Today's target is the toxin component of a putative toxin-antitoxin system, a PIN-family protein from Burkholderiales genera incertae sedis. PIN domains are typically nucleases that hold metal ions with a cluster of acidic residues.

Target sequence: MTPAPLPAVVLDTNVLLDWLVFRDPEVLHIADAVTSGRLCWIATHSMRDELERVLTYEWIAARQPDSLHIAAIWERYAHTQEPPAPRAPMRCGDPDDQKFIDLAVARGAQWLLTKDRELLKLAKRARLRGVAVLRPADWQDSAADPRSGSQGAEQ

The binder is a nanobody, numbered here sequentially along its chain.

Starting nanobody: QVQLVESGGGLVQAGGSLTLSCVASGRLSSNNVMGWFRQAPGKEREFVAAISLSSGNTNYADSVKGRFTISRDDAKNTVYLQMNSLKPEETAVYYCAAWHYRGPPSPGRKNDYWGQGTQVTVSS

A model of the two together, with the target as the first chain:
């Protein structure tokens, strides 16, 4: 599998819950970028398994998520990666979150979007490998402003 | 090494209101969810309400929607349950819990935390 040439993103499971279950406005710009083809959402089978498992837990199921719709979104927009990513050279303090940074580094994702403090602590080391680890609120859709960071045009 | 301490339980008449508080001492992960469960005599513990510590998104059991509100004060590591229009069948011990969003809160699960419970009694 070659690295994706388009801007690829890895989304942790909590961000997916915000998008697909809670409909949190804070992630709508990310969801729009994925569904419009401006971001390439990459994932693995184990990440899908985790999402599907979490959707069954009582505290999530009380929201009555539309599991058929969520599966359809995954099938249409997630680019499932094979083979499994090798371990990245940085270690997440939460071992259950390691798979997200492993994939981002191995496939050259431009972003890993997460609210997890243990993943966010890796941001400096991940940046040396070309991966920006950001909170969803800090992600800016550069396609909506093709001159993002264009202060040089005024100065 | 997280401890959860509930307060605010007591006796209230049907139709009345109570606010429960749960203070977390120790470090919780941004991957944690905090919430409330209740156990009436002779019944299994059941989910009441939850709030995500990373997003603030809330969830409620159908039986309490529109009457109960969960909220959090991040600065105080405290979660509140505002209970309005209480019914006698809501008499129970209310437990605060903190758990990782990837699993259900359950006995013996590593890093799930439970308070000792606070009694709520709703008289008719």
């Amino acid at each position: 599998m070659t690295p994706a040439p388009l801007p690829a993103v890895v989304l942790d499971t909590n961000v997916l819950l915000d998008w697909l279950v809670f409909r949190d406005p804070e992630v709508l710009h990310i969801a729009d970028a994925v569904t419009s083809g401006r971001l390439c959402w990459i994932a693995t089978h184990s990440m899908r398994d985790e999402l599907e498992r979490v959707l069954t837990y009582e505290w999530i199921a009380a929201r009555q998520p539309d599991s058929l719709h969520i599966a359809a979104i995954w099938e249409r927009y997630a680019h499932t990666q094979e083979p499994p990513a090798p371990r990245a050279p940085m270690r997440c303090g939460d071992p259950d979150d390691q798979k997200f940074i492993d994939l981002a580094v191995a496939r050259g994702a431009q972003w890993l979007l997460t609210k997890d403090r243990e993943l966010l602590k890796l941001a400096k080391r991940a940046r040396l490998r070309g991966v920006a680890v950001l909170r969803p609120a800090d992600w800016q859709d550069s396609a909506a402003d093709p001159r993002s960071g264009s202060q040089g045009a005024e100065q | 090494q997280v401890q959860l301490v509930e307060s605010g339980g007591g006796l209230v008449q049907a139709g009345g209101s109570l606010t429960l508080s749960c203070v977390a001492s120790g470090r919780l992960s941004s991957n944690n969810v905090m919430g409330w469960f209740r156990q009436a005599p002779g019944k299994e513990r059941e989910f009441v309400a939850a709030i995500s510590l990373s997003s603030g998104n809330t969830n409620y059991a159908d039986s309490v929607k529109g009457r109960f509100t969960i909220s959090r004060d991040d600065a105080k590591n405290t979660v509140y349950l505002q209970m309005n229009s209480l019914k006698p069948e809501e008499t129970a011990v209310y437990y605060c819990a903190a758990w990782h969003y990837r699993g259900p809160p359950s006995p013996g699960r590593k890093n799930d935390y439970w308070g000792q419970g606070t009694q709520v009694t709703v008289s008719s």

Everything that follows, structures and outcomes alike, came out of a computer model; nothing was measured at the bench.

In the starting pose, the nanobody sat over a site with two characters. One part was greasy: the target's Trp59 and Ala62, with Phe22 close by. The binder's Val33, Phe47, Trp99 and Tyr101 all touched Trp59, and Asn59 in CDR2 hydrogen-bonded to the target's backbone there. The other part was acidic: the target's Glu50, Asp94 and Asp97, all three in salt bridges with the binder's Arg102 in CDR3. At the edge, the binder's Ser30, Asn31, Ser54 and Asn57 made polar contacts. This was the first current lead.

## Trial 1: R102P

The swap was R102P, in CDR3. Its predicted effect on binding, judged against the current lead, was a large reduction, so the lead stayed as it was. The binder's Arg102 had paired with the target's Glu50, Asp94 and Asp97, and its backbone had hydrogen-bonded to Tyr57. With proline, the model could not settle on a reliable placement. The likely reason is that proline has no charge to offer three acids.

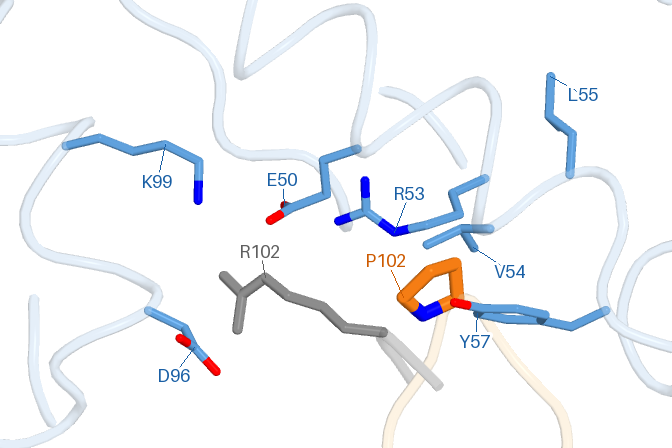
R102P, with the old side chain in gray, the new one in orange and target residues in blue, including Glu50, Tyr57 and Asp96; the variant is laid onto the earlier design's pose. In every panel, a dashed line is a polar contact in that particular model; only those that persist from model to model count as bonds in the text.

## Trial 2: Y101T

Next came the neighboring residue, with Y101T. Its predicted effect on binding was strongly unfavorable, and the lead did not change. The binder's Tyr101 had rested against the target's Thr13, Asn14, Leu17 and Trp59. With threonine, the model again gave no dependable pose. Threonine is small and has no aromatic ring, so in this design it probably could not cover the same surface.

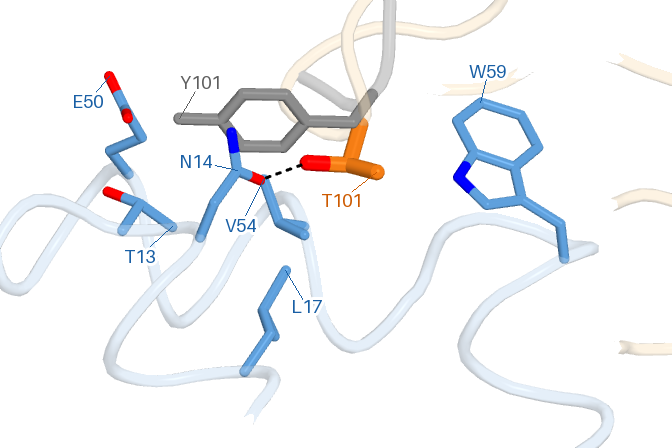
Y101T beside the target's Thr13, Asn14, Leu17 and Trp59.

## Trial 3: R102S

This trial went back to Arg102, with R102S. Its consequences for binding were predicted to be bad: binding worsened by a large margin, and the lead was kept. Serine still touched the target's Glu50, kept the backbone hydrogen bond to Tyr57 and gained one to Asp96, but every salt bridge was gone. Elsewhere, the binder's Asn31 lost its contacts with Asp116, while Ser29, His100 and Tyr101 picked up new hydrogen bonds. Those gains did not make up the difference, perhaps because serine is both short and uncharged.

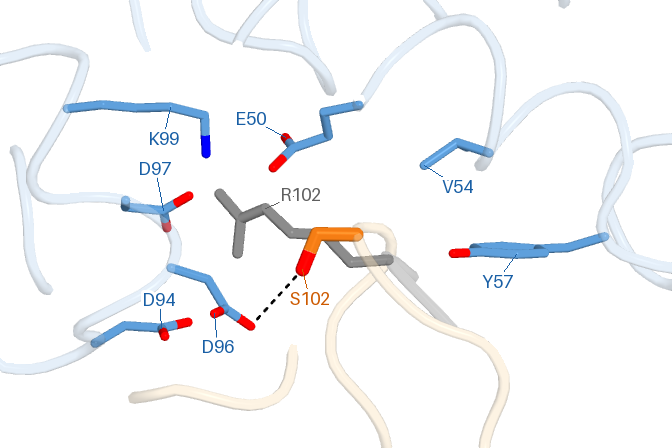
R102S near the target's Glu50, Tyr57, Asp94, Asp96 and Asp97.

## Trial 4: Y101E

The swap evaluated here was Y101E. This binder was predicted to bind far more weakly than the current lead, which carried on unchanged. Tyr101 had been lying against the target's Thr13, Asn14, Leu17 and Trp59, and with glutamate no trustworthy pose emerged. The site is rich in acids, so a new negative charge on the binder was probably unwelcome.

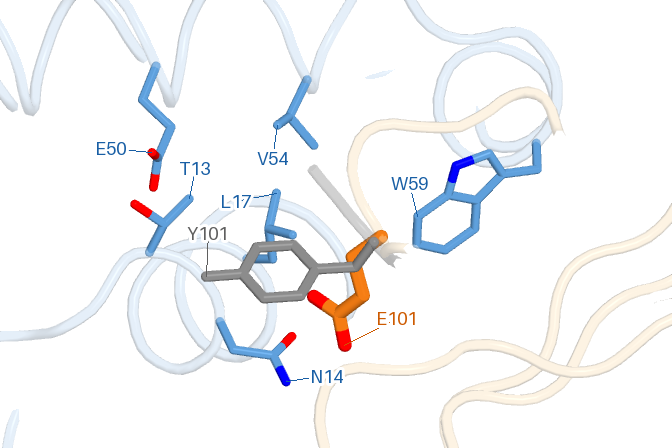
Y101E near the target's Thr13, Asn14, Glu50 and Trp59, with the variant laid onto the earlier design's pose.

## Trial 5: S55N

Now to CDR2, and S55N. The predicted effect on binding, judged against the current lead, was a reduction, and the lead stayed put. The binder's Ser55 had made only glancing contact with the target's Asp18, Asp24 and Lys115. Asparagine hydrogen-bonded to both aspartates, yet the binder's Asn59 lost its touch on Ala62. The contacts do not really explain the result; asparagine's extra bulk may have cost more than its new bonds returned.

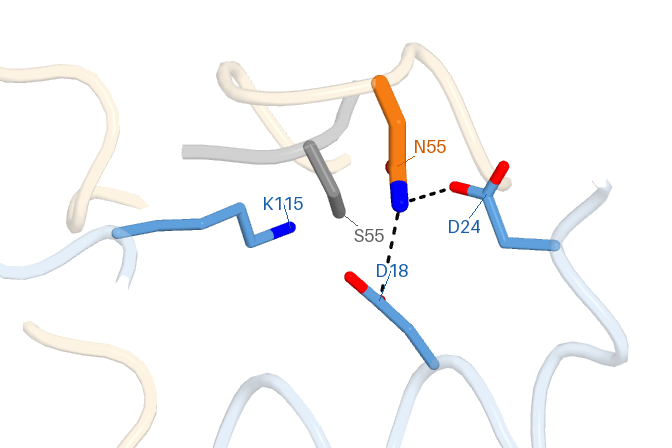
S55N near the target's Asp18, Asp24 and Lys115.

## Trial 6: N59I

Also in CDR2 was N59I. Its predicted effect on binding was favorable, and this design became the current lead. The binder's Asn59 had hydrogen-bonded to the backbone of the target's Trp59, Ile60 and Arg63. Isoleucine gave up all of those bonds and lay instead against Phe22, Trp59, Ile60, Ala62 and Arg63. A greasy side chain probably suits this largely greasy patch better than a polar one.

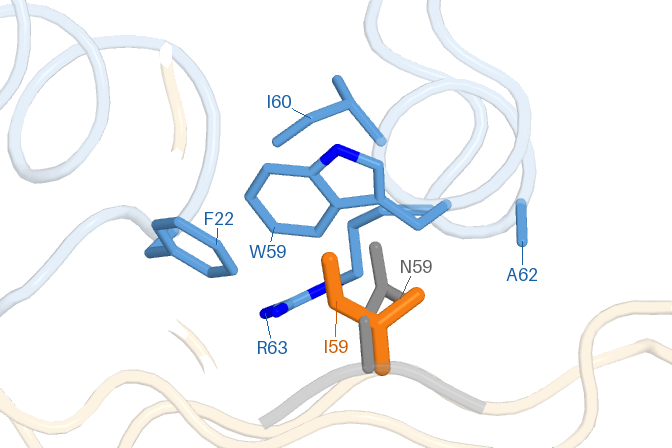
N59I against the target's Phe22, Trp59, Ile60, Ala62 and Arg63.

## Trial 7: Y101S

With isoleucine in place, the next swap was Y101S. Its consequences for binding were again a matter of prediction: binding worsened, and the lead was retained. The binder's Tyr101 had touched Thr13, Asn14, Leu17 and Trp59 on the target. Serine kept only Trp59 and a hydrogen bond to Asn14, and the binder's Ser54 lost its own bond to Asn14. The smaller side chain covered less of the target, which may be why.

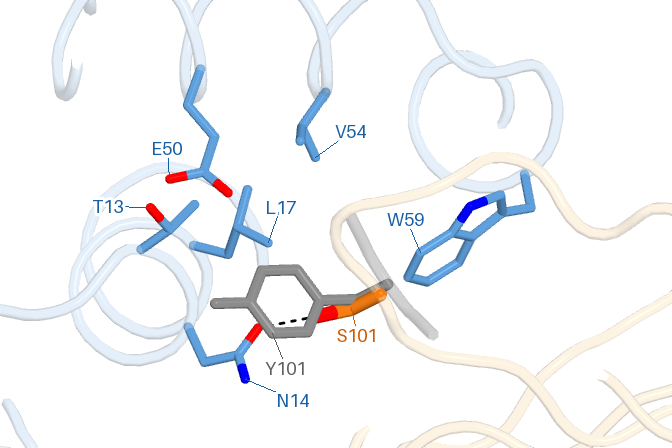
Y101S near the target's Thr13, Asn14, Leu17 and Trp59.

## Trial 8: S52T

The swap evaluated next was S52T, in CDR2. This binder was predicted to bind more strongly than the current lead, and it took over that role. The binder's Ser52 had made no steady contact with the target; threonine reached Phe22. Ser55 also gained a hydrogen bond to Lys115, while Ile59 lost its contact with Ile60. Threonine's additional methyl group probably helped by giving Phe22 something nonpolar to meet.

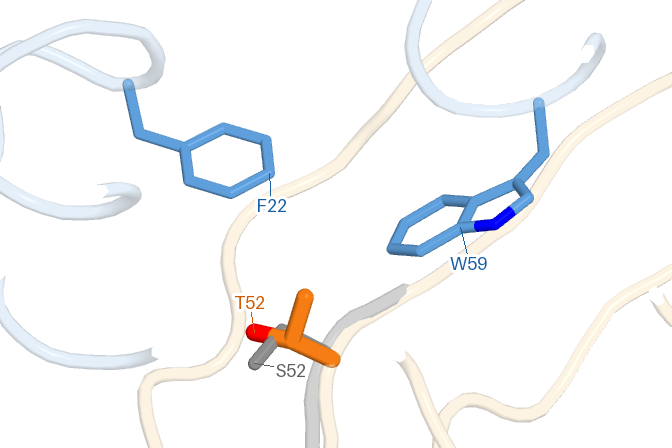
S52T near the target's Phe22 and Trp59.

## Trial 9: Y101S

Y101S was then tried again, this time with Thr52 present. The predicted effect on binding, judged against the current lead, was an improvement, and the design was carried forward. Serine once more kept Trp59 and a hydrogen bond to the target's Asn14, giving up the tyrosine's wider contact. This time the binder's Asn31 gained hydrogen bonds to Asn14 and Asp94. There were losses too: Ser30 to the Lys115 backbone, Ser54 to Asn14, and Arg102's salt bridge with Asp94. The new Asn31 bonds may account for the gain, but the same swap had failed one background earlier, so its value seems to depend on its surroundings.

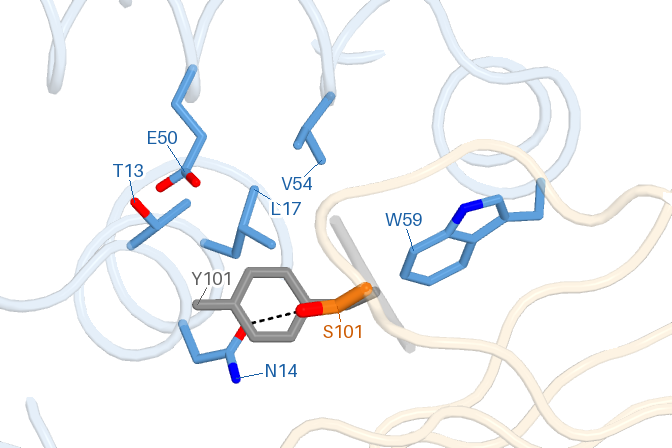
Y101S near the target's Thr13, Asn14, Leu17, Val54 and Trp59, in the design carrying Thr52.

## Trial 10: P105V

Further along CDR3 came P105V. Its predicted effect on binding was null, and the lead was left alone. The binder's Pro105 had touched the target's Trp59, and valine made no steady contact at all. Meanwhile Ser30 regained its bond to the Lys115 backbone and Arg102 touched Val54. The Pro105 contact was probably worth little, since other binder residues already covered Trp59.

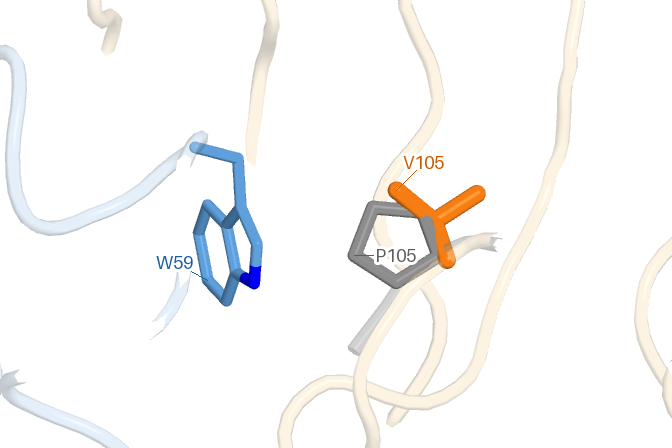
P105V near the target's Trp59.

## Trial 11: R27K

R27K moved the discussion to CDR1. As for its consequences, predicted binding held level, and the lead stayed. The binder's Arg27 had sat near two target residues of the same charge, Arg117 and Lys121. Lysine made no steady contact with either. It carries the same positive charge as arginine, which may be why so little changed.

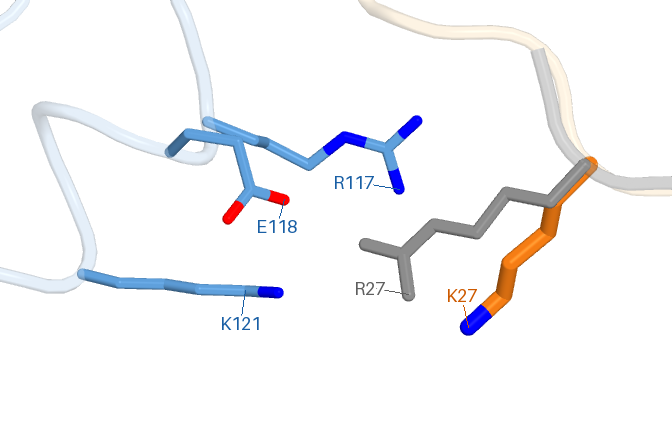
R27K near the target's Arg117, Glu118 and Lys121.

## Trial 12: P104L

The swap evaluated here was P104L, in CDR3. This binder was predicted to bind more weakly than the current lead, which was kept. The binder's Pro104 had rested on the target's Tyr57, and leucine did the same. Ser30 and Arg102 even gained contacts, with the Lys115 backbone and Val54. So the contacts do not explain the drop; one possibility is the loss of proline's rigid ring.

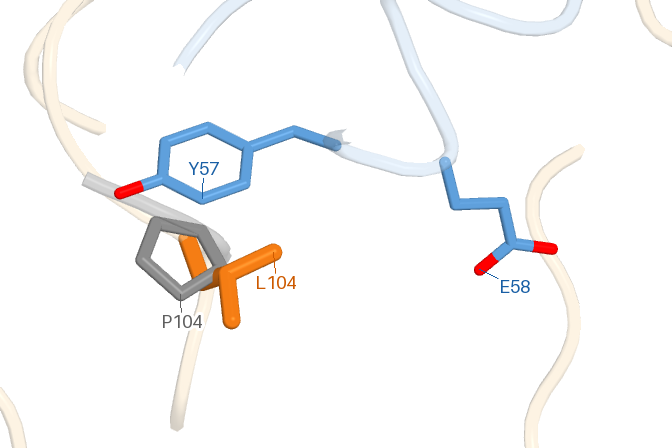
P104L near the target's Tyr57 and Glu58.

## Trial 13: R102Y

Arg102 came up again, with R102Y. The predicted effect on binding, judged against the current lead, was neutral, so the lead did not change. Arg102 now held salt bridges with the target's Glu50 and Asp97, with Lys99 close by. Tyrosine gave up both bridges but hydrogen-bonded to Asp97 and the Thr13 backbone, and it touched Asn14, Asp96 and Phe100 as well. A large aromatic side chain that can also hydrogen-bond seemingly made up for the lost charge.

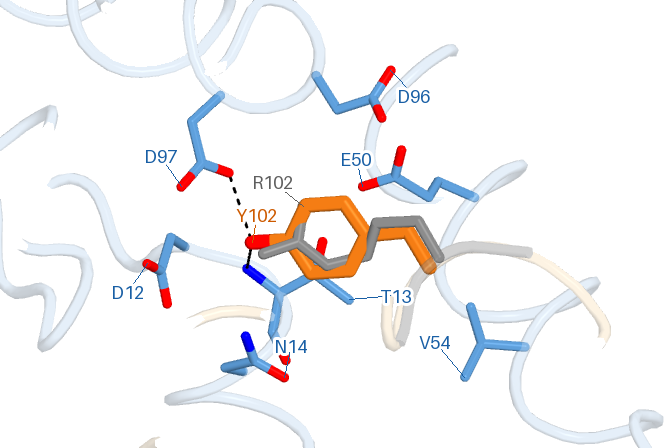
R102Y near the target's Thr13, Asn14, Glu50, Asp96 and Asp97.

## Trial 14: S55T

Back in CDR2, the swap was S55T. Its predicted effect on binding was strongly unfavorable, and the lead remained. The binder's Ser55 had hydrogen-bonded to the target's Asp18 and Lys115. Threonine bonded to Asp24 instead and touched Glu26. The binder's Asn31 lost its bonds to Asn14, Asp94 and Asp97, though Asn32, Ser54 and Arg102 gained some. Threonine is only slightly larger than serine, but that may have been enough to disturb a close fit.

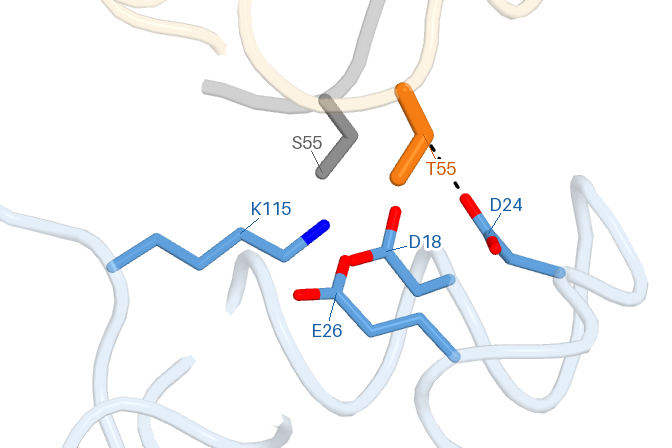
S55T near the target's Asp18, Asp24, Glu26 and Lys115.

## Trial 15: P104Y

P104Y put an aromatic residue at a position already visited. Its consequences were predicted to be negative: binding worsened, and the lead held its place. Tyrosine touched the target's Tyr57, Glu58 and Trp59 and hydrogen-bonded to Glu58, which was more than Pro104 had managed. Against that, the backbones of the binder's Phe47 and Arg102 lost hydrogen bonds to Glu58 and Tyr57. Like leucine, tyrosine lacks proline's rigid ring, which may matter more here than added contact.

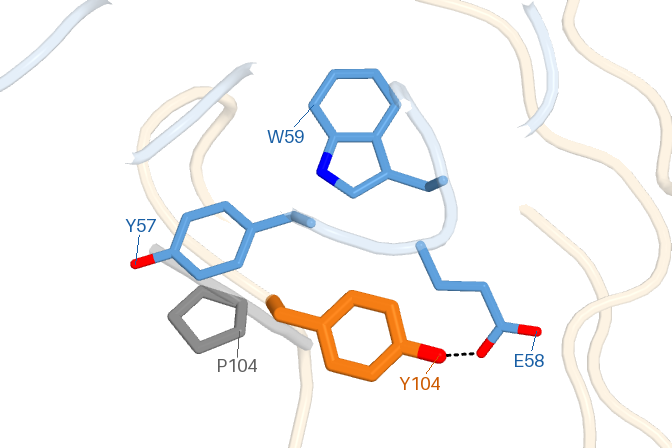
P104Y near the target's Tyr57, Glu58 and Trp59.

## Trial 16: I59N

The swap evaluated next was I59N, which put the original residue back in CDR2. This binder was predicted to bind far more weakly than the current lead, which was retained. The binder's Ile59 had lain against the target's Phe22, Trp59, Ala62 and Arg63. With asparagine, the model found no reliable pose. That agrees with the earlier swap in the other direction: a polar side chain is probably a poor match for this patch.

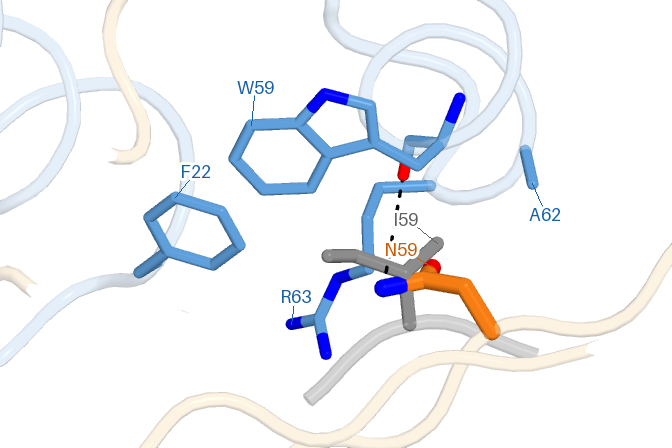
I59N near the target's Phe22, Trp59, Ala62 and Arg63.

## Trial 17: R102H

R102H tested one more side chain against the acids. The predicted effect on binding, judged against the current lead, was a large reduction, and the lead stood. Histidine hydrogen-bonded to the target's Asp12, Glu50 and Asp97, touched Phe100 and kept the backbone bond to Tyr57. But the salt bridges were gone, and the binder's Asn31 lost its bonds to Asn14 and Asp94. Lost charge cannot be the whole story, because tyrosine lost it too and held level; the contacts leave this one partly unexplained.

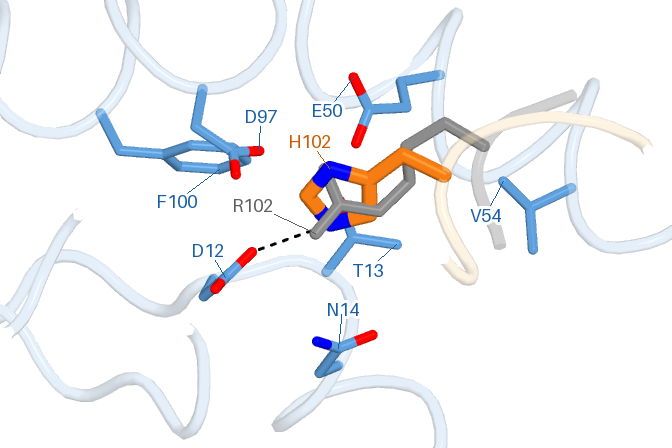
R102H near the target's Asp12, Thr13, Glu50, Asp97 and Phe100.

## The final design

The best design overall was the one from trial 9, which carried S52T + N59I + Y101S. It was predicted to bind far better than the starting nanobody.

Final nanobody: QVQLVESGGGLVQAGGSLTLSCVASGRLSSNNVMGWFRQAPGKEREFVAAITLSSGNTIYADSVKGRFTISRDDAKNTVYLQMNSLKPEETAVYYCAAWHSRGPPSPGRKNDYWGQGTQVTVSS

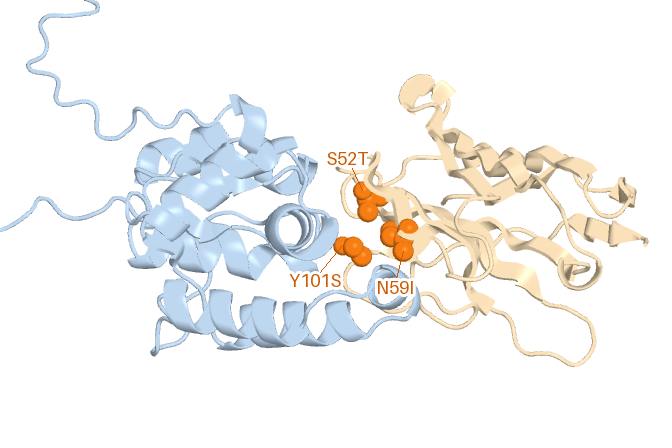
The whole final complex, with the target in pale blue, the binder in pale orange, and the changed side chains Thr52, Ile59 and Ser101 as orange spheres near target residues such as Phe22, Trp59 and Asn14.

## What this target wants from a binder

The predictions favor a binder that treats the site's two characters differently. Over the target's Phe22, Trp59 and Ala62, they favor greasy side chains. Position 59 is the clearest case: isoleucine helped, and going back to asparagine hurt badly. Threonine at position 52 adds a smaller contact with Phe22.

Facing the target's Glu50 and Asp97, position 102 needs a side chain with reach. Arginine suited it and tyrosine matched it, while proline, serine and histidine all fell far behind, so hydrogen bonds to the acids are not enough by themselves.

Position 101 calls for caution. Threonine and glutamate did badly in the starting design, and serine lost ground before Thr52 was present but gained afterwards. Its merit should be rechecked whenever the surroundings change.

Position 55 is best left as serine, since both larger replacements lost ground even while bonding to the target's aspartates. Position 104 is best left as proline, since leucine and tyrosine both did worse despite keeping contact with Tyr57. Positions 27 and 105 tolerated the one swap each received, so they look like places with some freedom.

The broader lesson is to avoid counting contacts as if each were worth the same. Several swaps gained hydrogen bonds and still lost ground in the predictions.